Q: How does a small protein grip a surface that mixes oily side chains with many positive charges? That is the problem posed by this site on a lipocalin from Rhipicephalinae ticks.

Target: MRLHHLFFNCLCLSIAQSVKNSTRTVENSVVRHGWKFLARDKQFLMLKRTYNVSGGLNNSVCVMIPISPSIDKKQHTLNATFTYRNLSSTHKMYYSEKTRDNASYWPIARFTMKFYALKLKRITISGKRRLDFVNSTTLTSDYGYALSPPFWRFMYCNSRCAVVEVLHLRSRTADAGKKRSPRRRQCELWISVGVGKTLARHEFYTETKERICKAFFNRWCDTRNVQTVYDVDMCNREILIPDS

Starting minibinder: DDDDDDDDDDFGFGMNKEYDKVADEAYDIAYSKVKKIRKKLGGKMSDQEFWQLAFDLLRKLAEADDEEVKKLLK

The predicted pose of the binder on its target:
Amino acid sequence: MRLHHLFFNCLCLSIAQSVKNSTRTVENSVVRHGWKFLARDKQFLMLKRTYNVSGGLNNSVCVMIPISPSIDKKQHTLNATFTYRNLSSTHKMYYSEKTRDNASYWPIARFTMKFYALKLKRITISGKRRLDFVNSTTLTSDYGYALSPPFWRFMYCNSRCAVVEVLHLRSRTADAGKKRSPRRRQCELWISVGVGKTLARHEFYTETKERICKAFFNRWCDTRNVQTVYDVDMCNREILIPDS
Amino acid sequence: DDDDDDDDDDFGFGMNKEYDKVADEAYDIAYSKVKKIRKKLGGKMSDQEFWQLAFDLLRKLAEADDEEVKKLLK
Repeated sequence: MRLHHLFFNCLCLSIAQSVKNSTRTVENSVVRHGWKFLARDKQFLMLKRTYNVSGGLNNSVCVMIPISPSIDKKQHTLNATFTYRNLSSTHKMYYSEKTRDNASYWPIARFTMKFYALKLKRITISGKRRLDFVNSTTLTSDYGYALSPPFWRFMYCNSRCAVVEVLHLRSRTADAGKKRSPRRRQCELWISVGVGKTLARHEFYTETKERICKAFFNRWCDTRNVQTVYDVDMCNREILIPDS
Repeated sequence: DDDDDDDDDDFGFGMNKEYDKVADEAYDIAYSKVKKIRKKLGGKMSDQEFWQLAFDLLRKLAEADDEEVKKLLK
């Protein structure tokens, strides 16, 4: 047990230390955190989450940002369109004449996402602030859209993928009968892809950058009930995205 | 060719253990306080109002000195 824990800690520290050995300053890191991941001309797909959104509600799979976010570099805000597929829905209220697939319903919501760096008085952070916290305001939301606005903390990201904690899902349950209230982060694993491209089933986890994200996801997140929400056959669909 | 991303992996600074620990503690306090407020209001706080208030308090707690923290927690 102690050897295994030490081994995993050494591995994670080694990966983090390799990234830190850059001669570039922390100033560049603030610009290059969660903001750098999302503020690009890309689409984004959720591969995994650690929580069950449909724990009394219907399925929500294929969660994605299917078009490039609209970016304001000066304010560190972006407008992002989120959608997901509800596989169980023959939902009359959302039927559209433009939607021919009665087995599919793709609710849409749009958010303004503002990126923040916290300045912590009790810590001397050499140099720079990291834009790794996201607060969101709903711009529009389809009736019946069931996913929460993104309230995120970026745990790790690189040019290919990101691990985010979903802040409003943090469990603070001090349950009677539990030995300790364990720190349980509810997370999502996101991947960036080129506009118009799809992720093939076997391509994820073949690159070093993707394996690093998987390692952080498995180490820092509550992986007791992981859901895989992306599948190329299930998620490869024309999505009707209305103009704003 | 939009896939030609900068391979700079400075993003790994999310592994700053001391920063992450203080930020986690500040959020835990903020979340607990807002949860109590929501309960006191009979659960009439929407999820969006909850998250906005929790985030605002997180920022205040993370950026406050010890005296300001005591006032915020009263």

A: It has to cover the oily parts while giving nearby charges partners or access to water. This binder brings an acidic leading loop and three helices to the task. Every structure and outcome here comes from computation, not from an assay. Each candidate is compared with the baseline, the best design so far.

Q: Take D20G+E68D. The binder's Asp20, in helix 1, forms a salt bridge with target Arg153, and its Glu68, in helix 3, forms one with Lys121. Is the target predicted to be bound better?

A: No, worse, and the baseline stays. No reliable pose emerges, so the new contacts are unknown. Glycine removes a charge and tends to destabilize helices, while aspartate has less reach than glutamate. Either could be responsible.

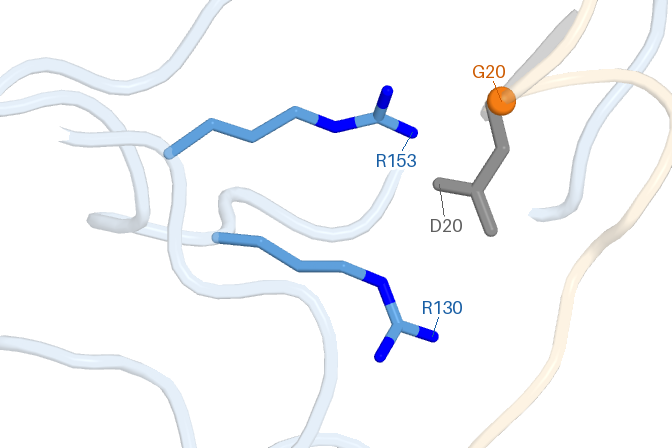
D20G beside target Arg130 and Arg153, with the old side chain gray, the new one orange and target residues blue. Dashes in these pictures mark polar contacts in a single prediction; the text goes by what most predictions agree on, which may be fewer bonds.

Q: In F11M+R59L, the binder's loop residue Phe11 rests against target Lys36 and Asn158, and its Arg59, in helix 2, against Tyr116 and Leu118. Is the modelled binding less tight afterwards?

A: No, tighter, and both changes enter the baseline. The binder shifts, Met11 finds no lasting partner, and Leu59 lies against target Tyr116. Removing a positive charge from an oily patch on a basic target plausibly helps, though neither change is tested alone.

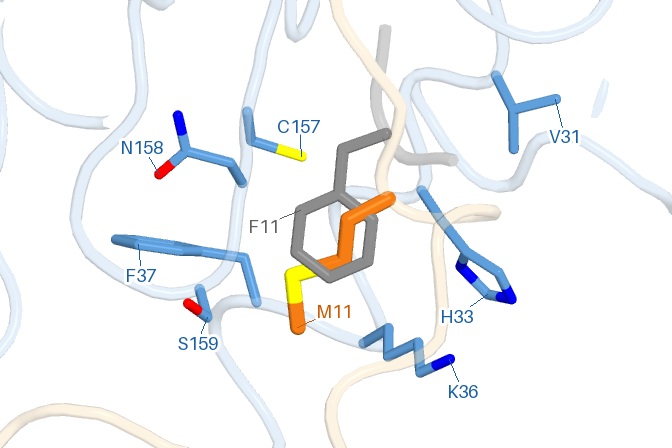
F11M with target Lys36, Phe37 and Asn158.

Q: The binder's Asp7 has no stable contact, and its Phe13, in the same loop, grazes target Tyr156 and Phe216. What would you anticipate from D7F+F13L?

A: Essentially no change in predicted binding, so neither is kept. Phe7 also lacks a partner, and Leu13 only brushes target Arg32. Little contact seems to be lost or gained.

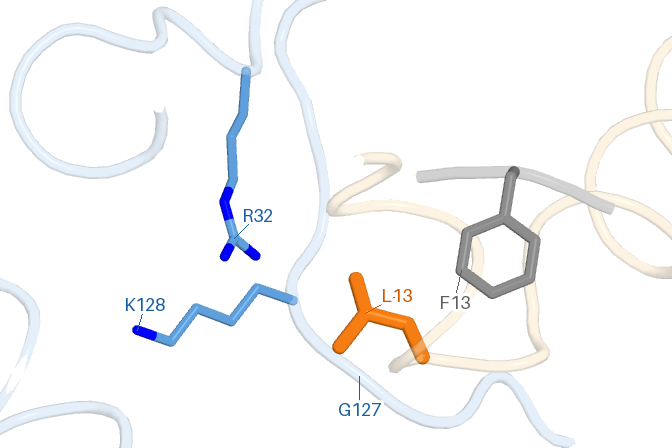
F13L near target Arg32, Gly127 and Lys128, with the old binder overlaid on the new pose.

Q: Neither Asp4 nor Asp7 in the binder's loop holds on to the target. Is D4K+D7S predicted to be favourable?

A: Neutral, and the baseline stands. Lys4 and Ser7 stay unattached, although in the shifted pose binder Phe13 meets target Ile212 and binder Tyr19 meets Leu118. These two acidic groups appear dispensable.

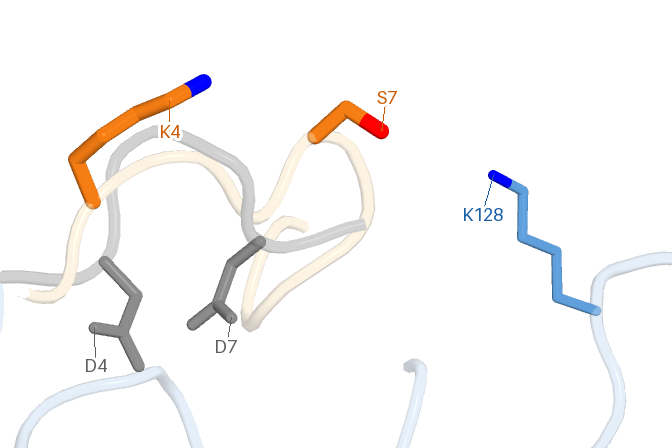
D4K+D7S and target Lys128, with the old binder overlaid on the new pose.

Q: Binder Asp7 and Met11 both lack steady partners. Would you expect D7F+M11L to loosen the hold?

A: No, the predicted hold is unchanged, as is the baseline. Yet Phe7 now nestles against target Lys36, Phe37 and Cys157 through Ser159, and Leu11 reaches Ile212. Perhaps pinning down a flexible loop costs as much as the contacts return.

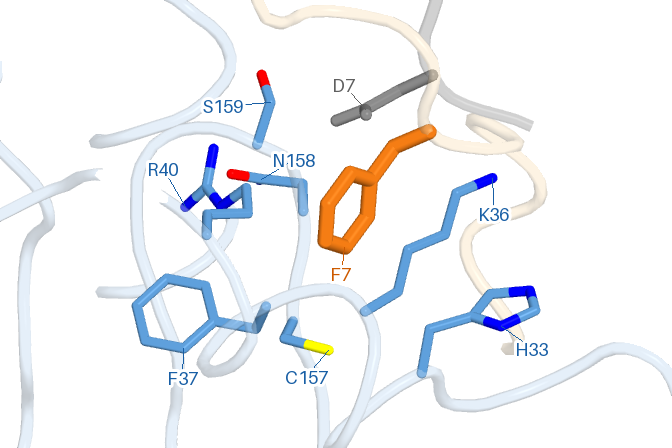
D7F among target Lys36, Phe37 and Asn158, with the old binder overlaid on the new pose.

Q: With F13Y+E25Q, binder Phe13 starts in light contact with target Tyr156 and Phe216, and Glu25, in helix 1, has no regular partner. Does computed binding get better?

A: No, it is about the same, so both are dropped. Tyr13 skims target Val30 and Phe216, and Gln25 hydrogen-bonds to Arg122. Such a bond may add little where water competes for it.

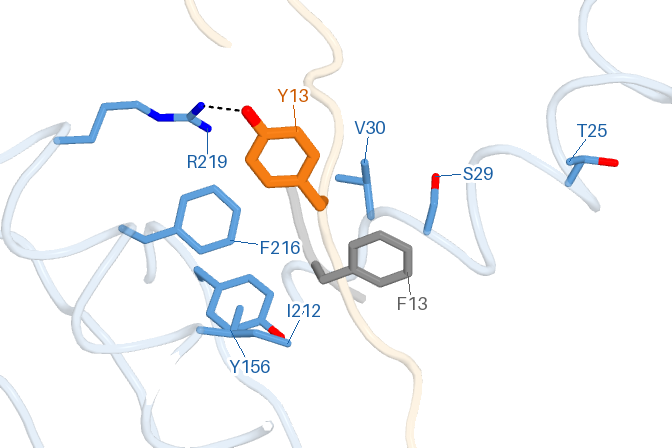
F13Y near target Val30, Tyr156 and Phe216.

Q: Binder Met11 is unengaged, while Leu58, in helix 2, leans on target Phe133. Is the target expected to be held less tightly after M11Q+L58E?

A: No, equally tightly, and the baseline remains. Gln11 is also unengaged, and Glu58 just grazes target Phe133 and Leu167. Binder Tyr19, Leu59 and Glu63 all gain contact with target Leu118 as the pose moves, which may offset the lost packing.

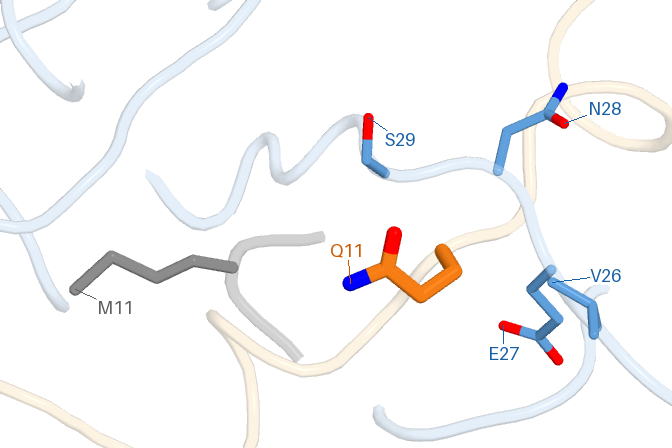
M11Q near target Val26 through Ser29, with the old binder overlaid on the new pose.

Q: Binder Phe13 brushes target Tyr156 and Phe216. In helix 2, Phe55 sits against target Tyr116, Phe133, Val134, Asn135 and Leu167, and Leu59 against Tyr116. What would you anticipate from F13M+F55L+L59V?

A: A large predicted decline, so none is kept. Leu55 retains only target Tyr116, Val59 hardly reaches Tyr116 and Leu118, and Met13 skims Val30 and Tyr156. Shrinking two neighbours on one helix face probably leaves the oily patch underfilled, though their shares cannot be separated. A new salt bridge from binder Asp28 to target Arg180 does not make up for it.

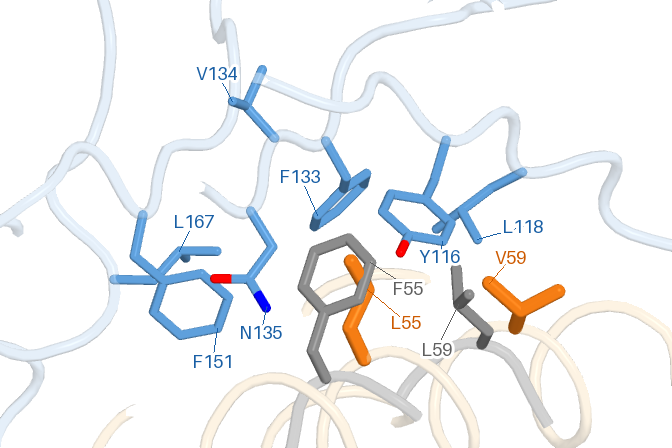
F55L+L59V against target Tyr116, Leu118, Phe133 and Leu167.

Q: The binder's Asp10 and Met11 make no consistent contact. Is D10F+M11D a favourable change in the predictions?

A: Neither favourable nor harmful, and the baseline holds. Phe10 settles where Phe7 did, by target Lys36, Phe37 and Cys157 through Ser159, while Asp11 grazes Tyr156 and Asn158. Again, an aromatic ring there brings no evident benefit.

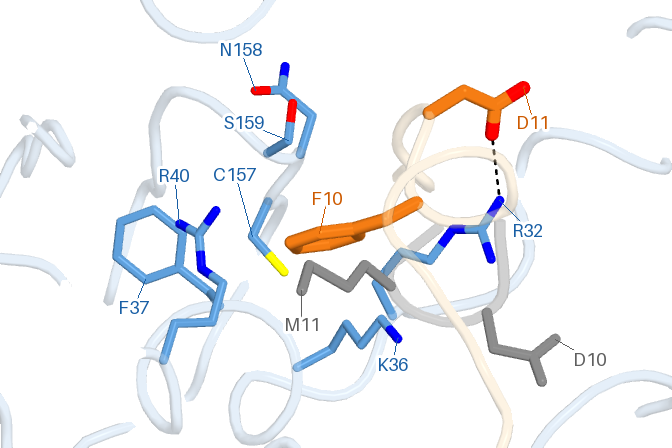
D10F+M11D near target Lys36, Phe37 and Asn158, with the old binder overlaid on the new pose.

Q: Binder Asp20 now pairs with target Arg32 and Arg153, and Gln48, in helix 2, lightly touches Ser136 and Thr137. Would you expect D20N+Q48E to loosen the hold?

A: No, the modelled hold is unchanged, and neither is adopted. Asn20 hydrogen-bonds to target Arg153, Glu48 has no stable contact, and binder Asp28 gains a salt bridge to target Arg184. A neutral polar group may suffice at position 20, or the new bridge may compensate.

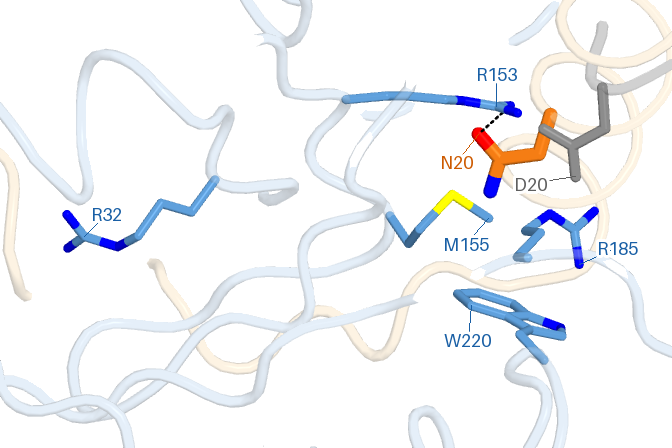
D20N with target Arg32, Arg153 and Arg185.

Q: In D10E+D20E+L58V, binder Asp10 starts unattached, Asp20 bridges to target Arg32 and Arg153, and Leu58 contacts Phe133. Is predicted binding better?

A: No, worse, so the baseline stays. Glu10 remains free, Glu20 keeps only the bridge to target Arg153, and Val58 touches Leu118 instead of Phe133. Since Glu58 was tolerated, lost packing alone is a weak explanation. Valine's poor fit to helices may contribute, but the cause is unresolved.

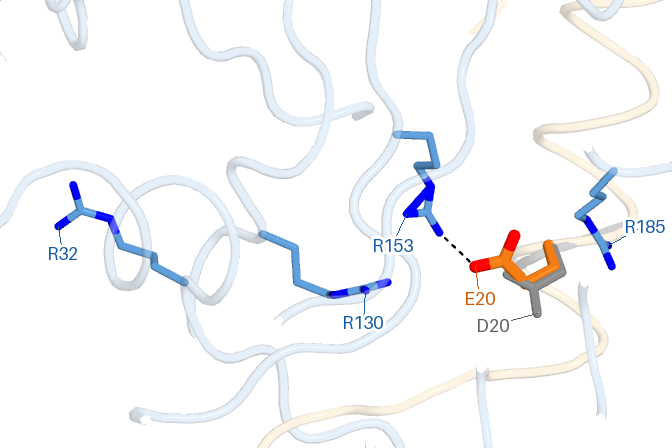
D20E with target Arg32, Arg130 and Arg153.

Q: The binder's loop residue Gly14 skims target Arg32 and Phe216, and Gln52, in helix 2, hydrogen-bonds to Asn135. Does G14T+Q52E leave the target less tightly bound in the model?

A: Yes, less tightly, and both are discarded. Thr14 grazes target Val30, and Glu52 makes only slight contact with Asn135 and Thr137. Glutamate lacks glutamine's hydrogen-bond donor, which could explain the lost bond, though threonine may also restrict the loop.

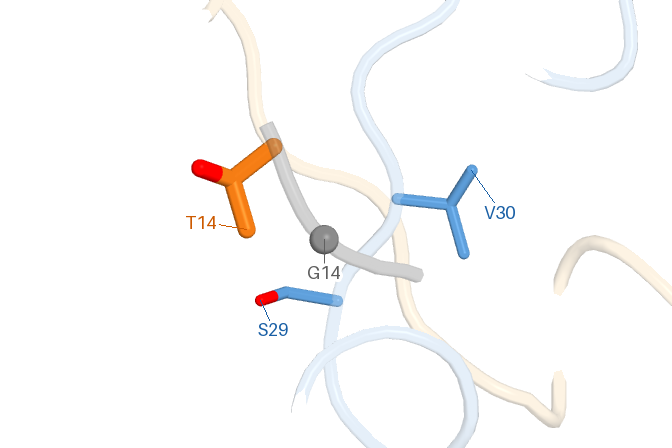
G14T near target Ser29 and Val30, with the old binder overlaid on the new pose.

Q: Binder Val22, in helix 1, lies against target Leu120 and Ile123, and Asp66, in helix 3, against Arg122. What would you anticipate from V22I+D66E?

A: A predicted improvement, and the pair joins the baseline. Ile22 contacts target Arg122 and Ile123, Glu66 stays against Arg122, and binder Tyr19 gains Leu118. Each change adds a carbon while keeping its chemistry, perhaps fitting this target loop more snugly. The credit belongs to the pair.

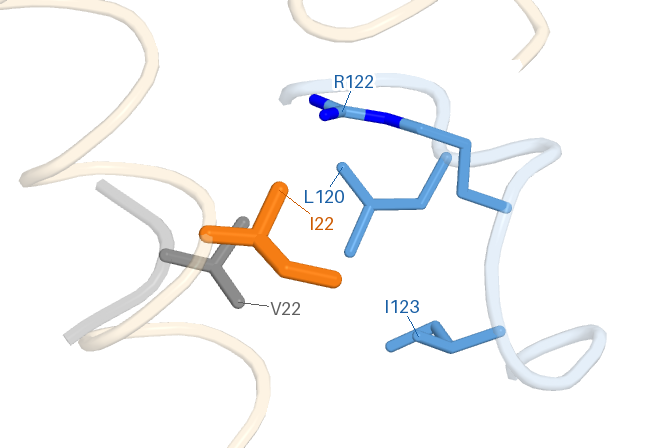
V22I with target Leu120, Arg122 and Ile123.

Q: In helix 2, binder Gln52 hydrogen-bonds to target Asn135 and the Ser136 backbone and touches Phe151. Leu61 bonds through its backbone to target Arg122, and Ala62 rests on Leu118. Is Q52H+L61E+A62L predicted to be favourable?

A: No, strongly unfavourable, and the baseline is retained. The binder has no dependable pose, so any reason is conjecture. Histidine may miss glutamine's bonds, Glu61 may disturb the binder's own packing, and Leu62 may crowd the target.

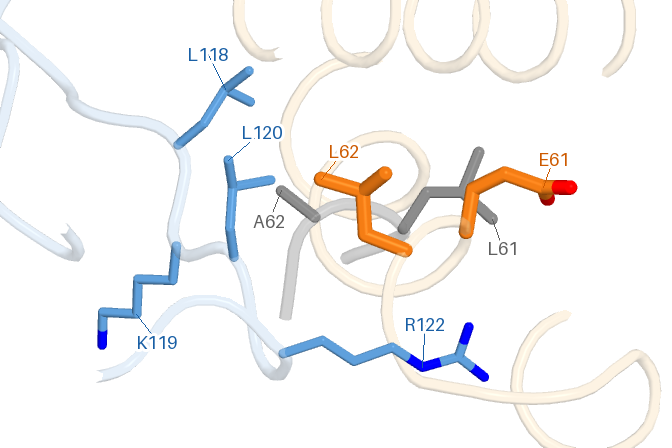
L61E+A62L beside target Leu118, Lys119, Leu120 and Arg122.

Q: Binder Asp20 bridges to target Arg32 and Arg153. Ala23, in helix 1, only grazes Leu118, Phe133, Arg153 and Arg170, and Asp56, in helix 2, has no steady partner. Would you expect D20E+A23L+D56M to loosen the hold?

A: No, the predicted hold tightens, and all three enter the baseline. Glu20 bridges to target Arg153 and Arg185, Leu23 presses against Phe133 and Arg153, and Met56 reaches Tyr116. As the pose shifts, the binder's loop gains bonds to target Lys36, Ser159 and Trp220, while binder Asp24 loses its bridge to Arg153 and Tyr19 loses Leu118 and Asp132. Filling space beside the aromatic rings is a plausible cause, especially as D20E also appeared in a poorer candidate, but no change is isolated.

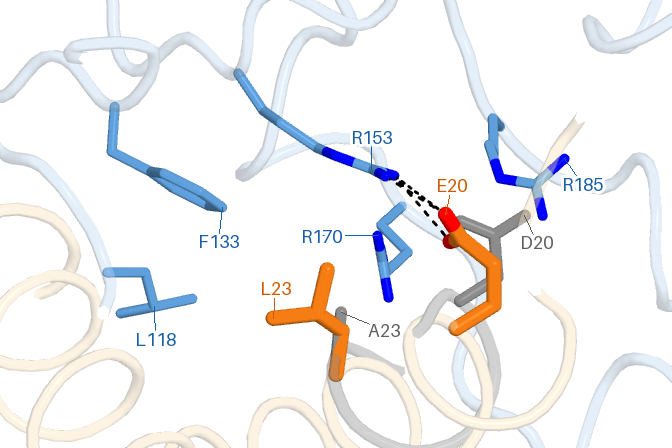
D20E+A23L with target Phe133, Arg153 and Arg185, with the old binder overlaid on the new pose.

Q: Binder Met56 touches target Tyr116, and Leu59 touches Tyr116, Leu118 and Phe133. Does M56Y+L59W give better computed binding?

A: No, far worse, so neither is kept. Tyr56 has no lasting contact, and Trp59 keeps target Tyr116 and Leu118 but loses Phe133. Binder Phe13, Met15 and Gln52 also lose target Trp220, Phe216 and Phe151, respectively. The bulky rings probably push the binder out of position.

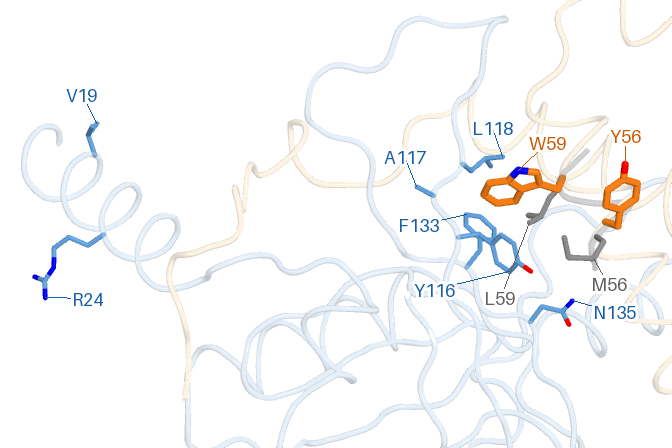
M56Y+L59W with target Tyr116, Leu118 and Phe133.

Q: Which design comes out best overall?

A: The one carrying F11M+D20E+V22I+A23L+D56M+R59L+D66E. It is predicted to bind far better than the start, with a confidently modelled interface.

Final minibinder: DDDDDDDDDDMGFGMNKEYEKILDEAYDIAYSKVKKIRKKLGGKMSDQEFWQLAFMLLLKLAEADEEEVKKLLK

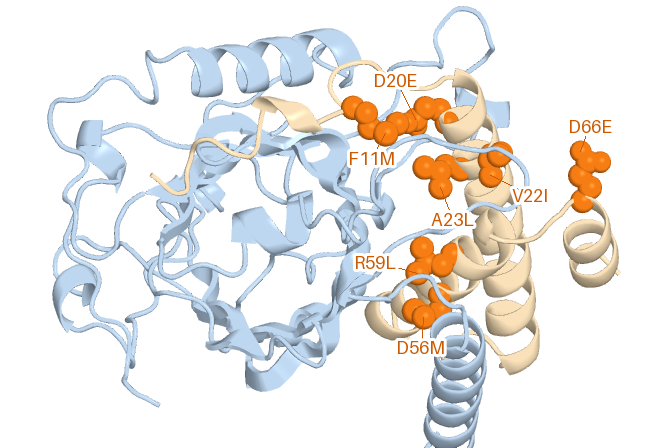
The final complex, with the target pale blue, the binder pale orange and side chains that differ from the start as orange spheres.

Q: What does this target want from a binder?

A: The predictions favor a closely fitted hydrophobic face over target Tyr116, Leu118 and Phe133, made from binder Phe55, Leu59, Leu23 and Met56, with small Ala62 alongside. Binder Tyr19 and Ile22 cover target Leu120 and Ile123, while Trp51 meets Phe151 and His168. Around that core, they favor glutamine at binder position 52, bonding to the target's Ser136 backbone, and acidic partners for the target's positive charges: Glu20 for Arg153 and Arg185, Asp24 for Arg170, and Glu68 for Lys121.

Avoid shrinking binder positions 55 and 59 together or putting large rings at both 56 and 59. Be wary of replacing Gln52 or placing glycine at 20, although these judgments rest on combined changes. Extra hydrophobic contacts from the binder's leading loop bring no predicted gain in themselves.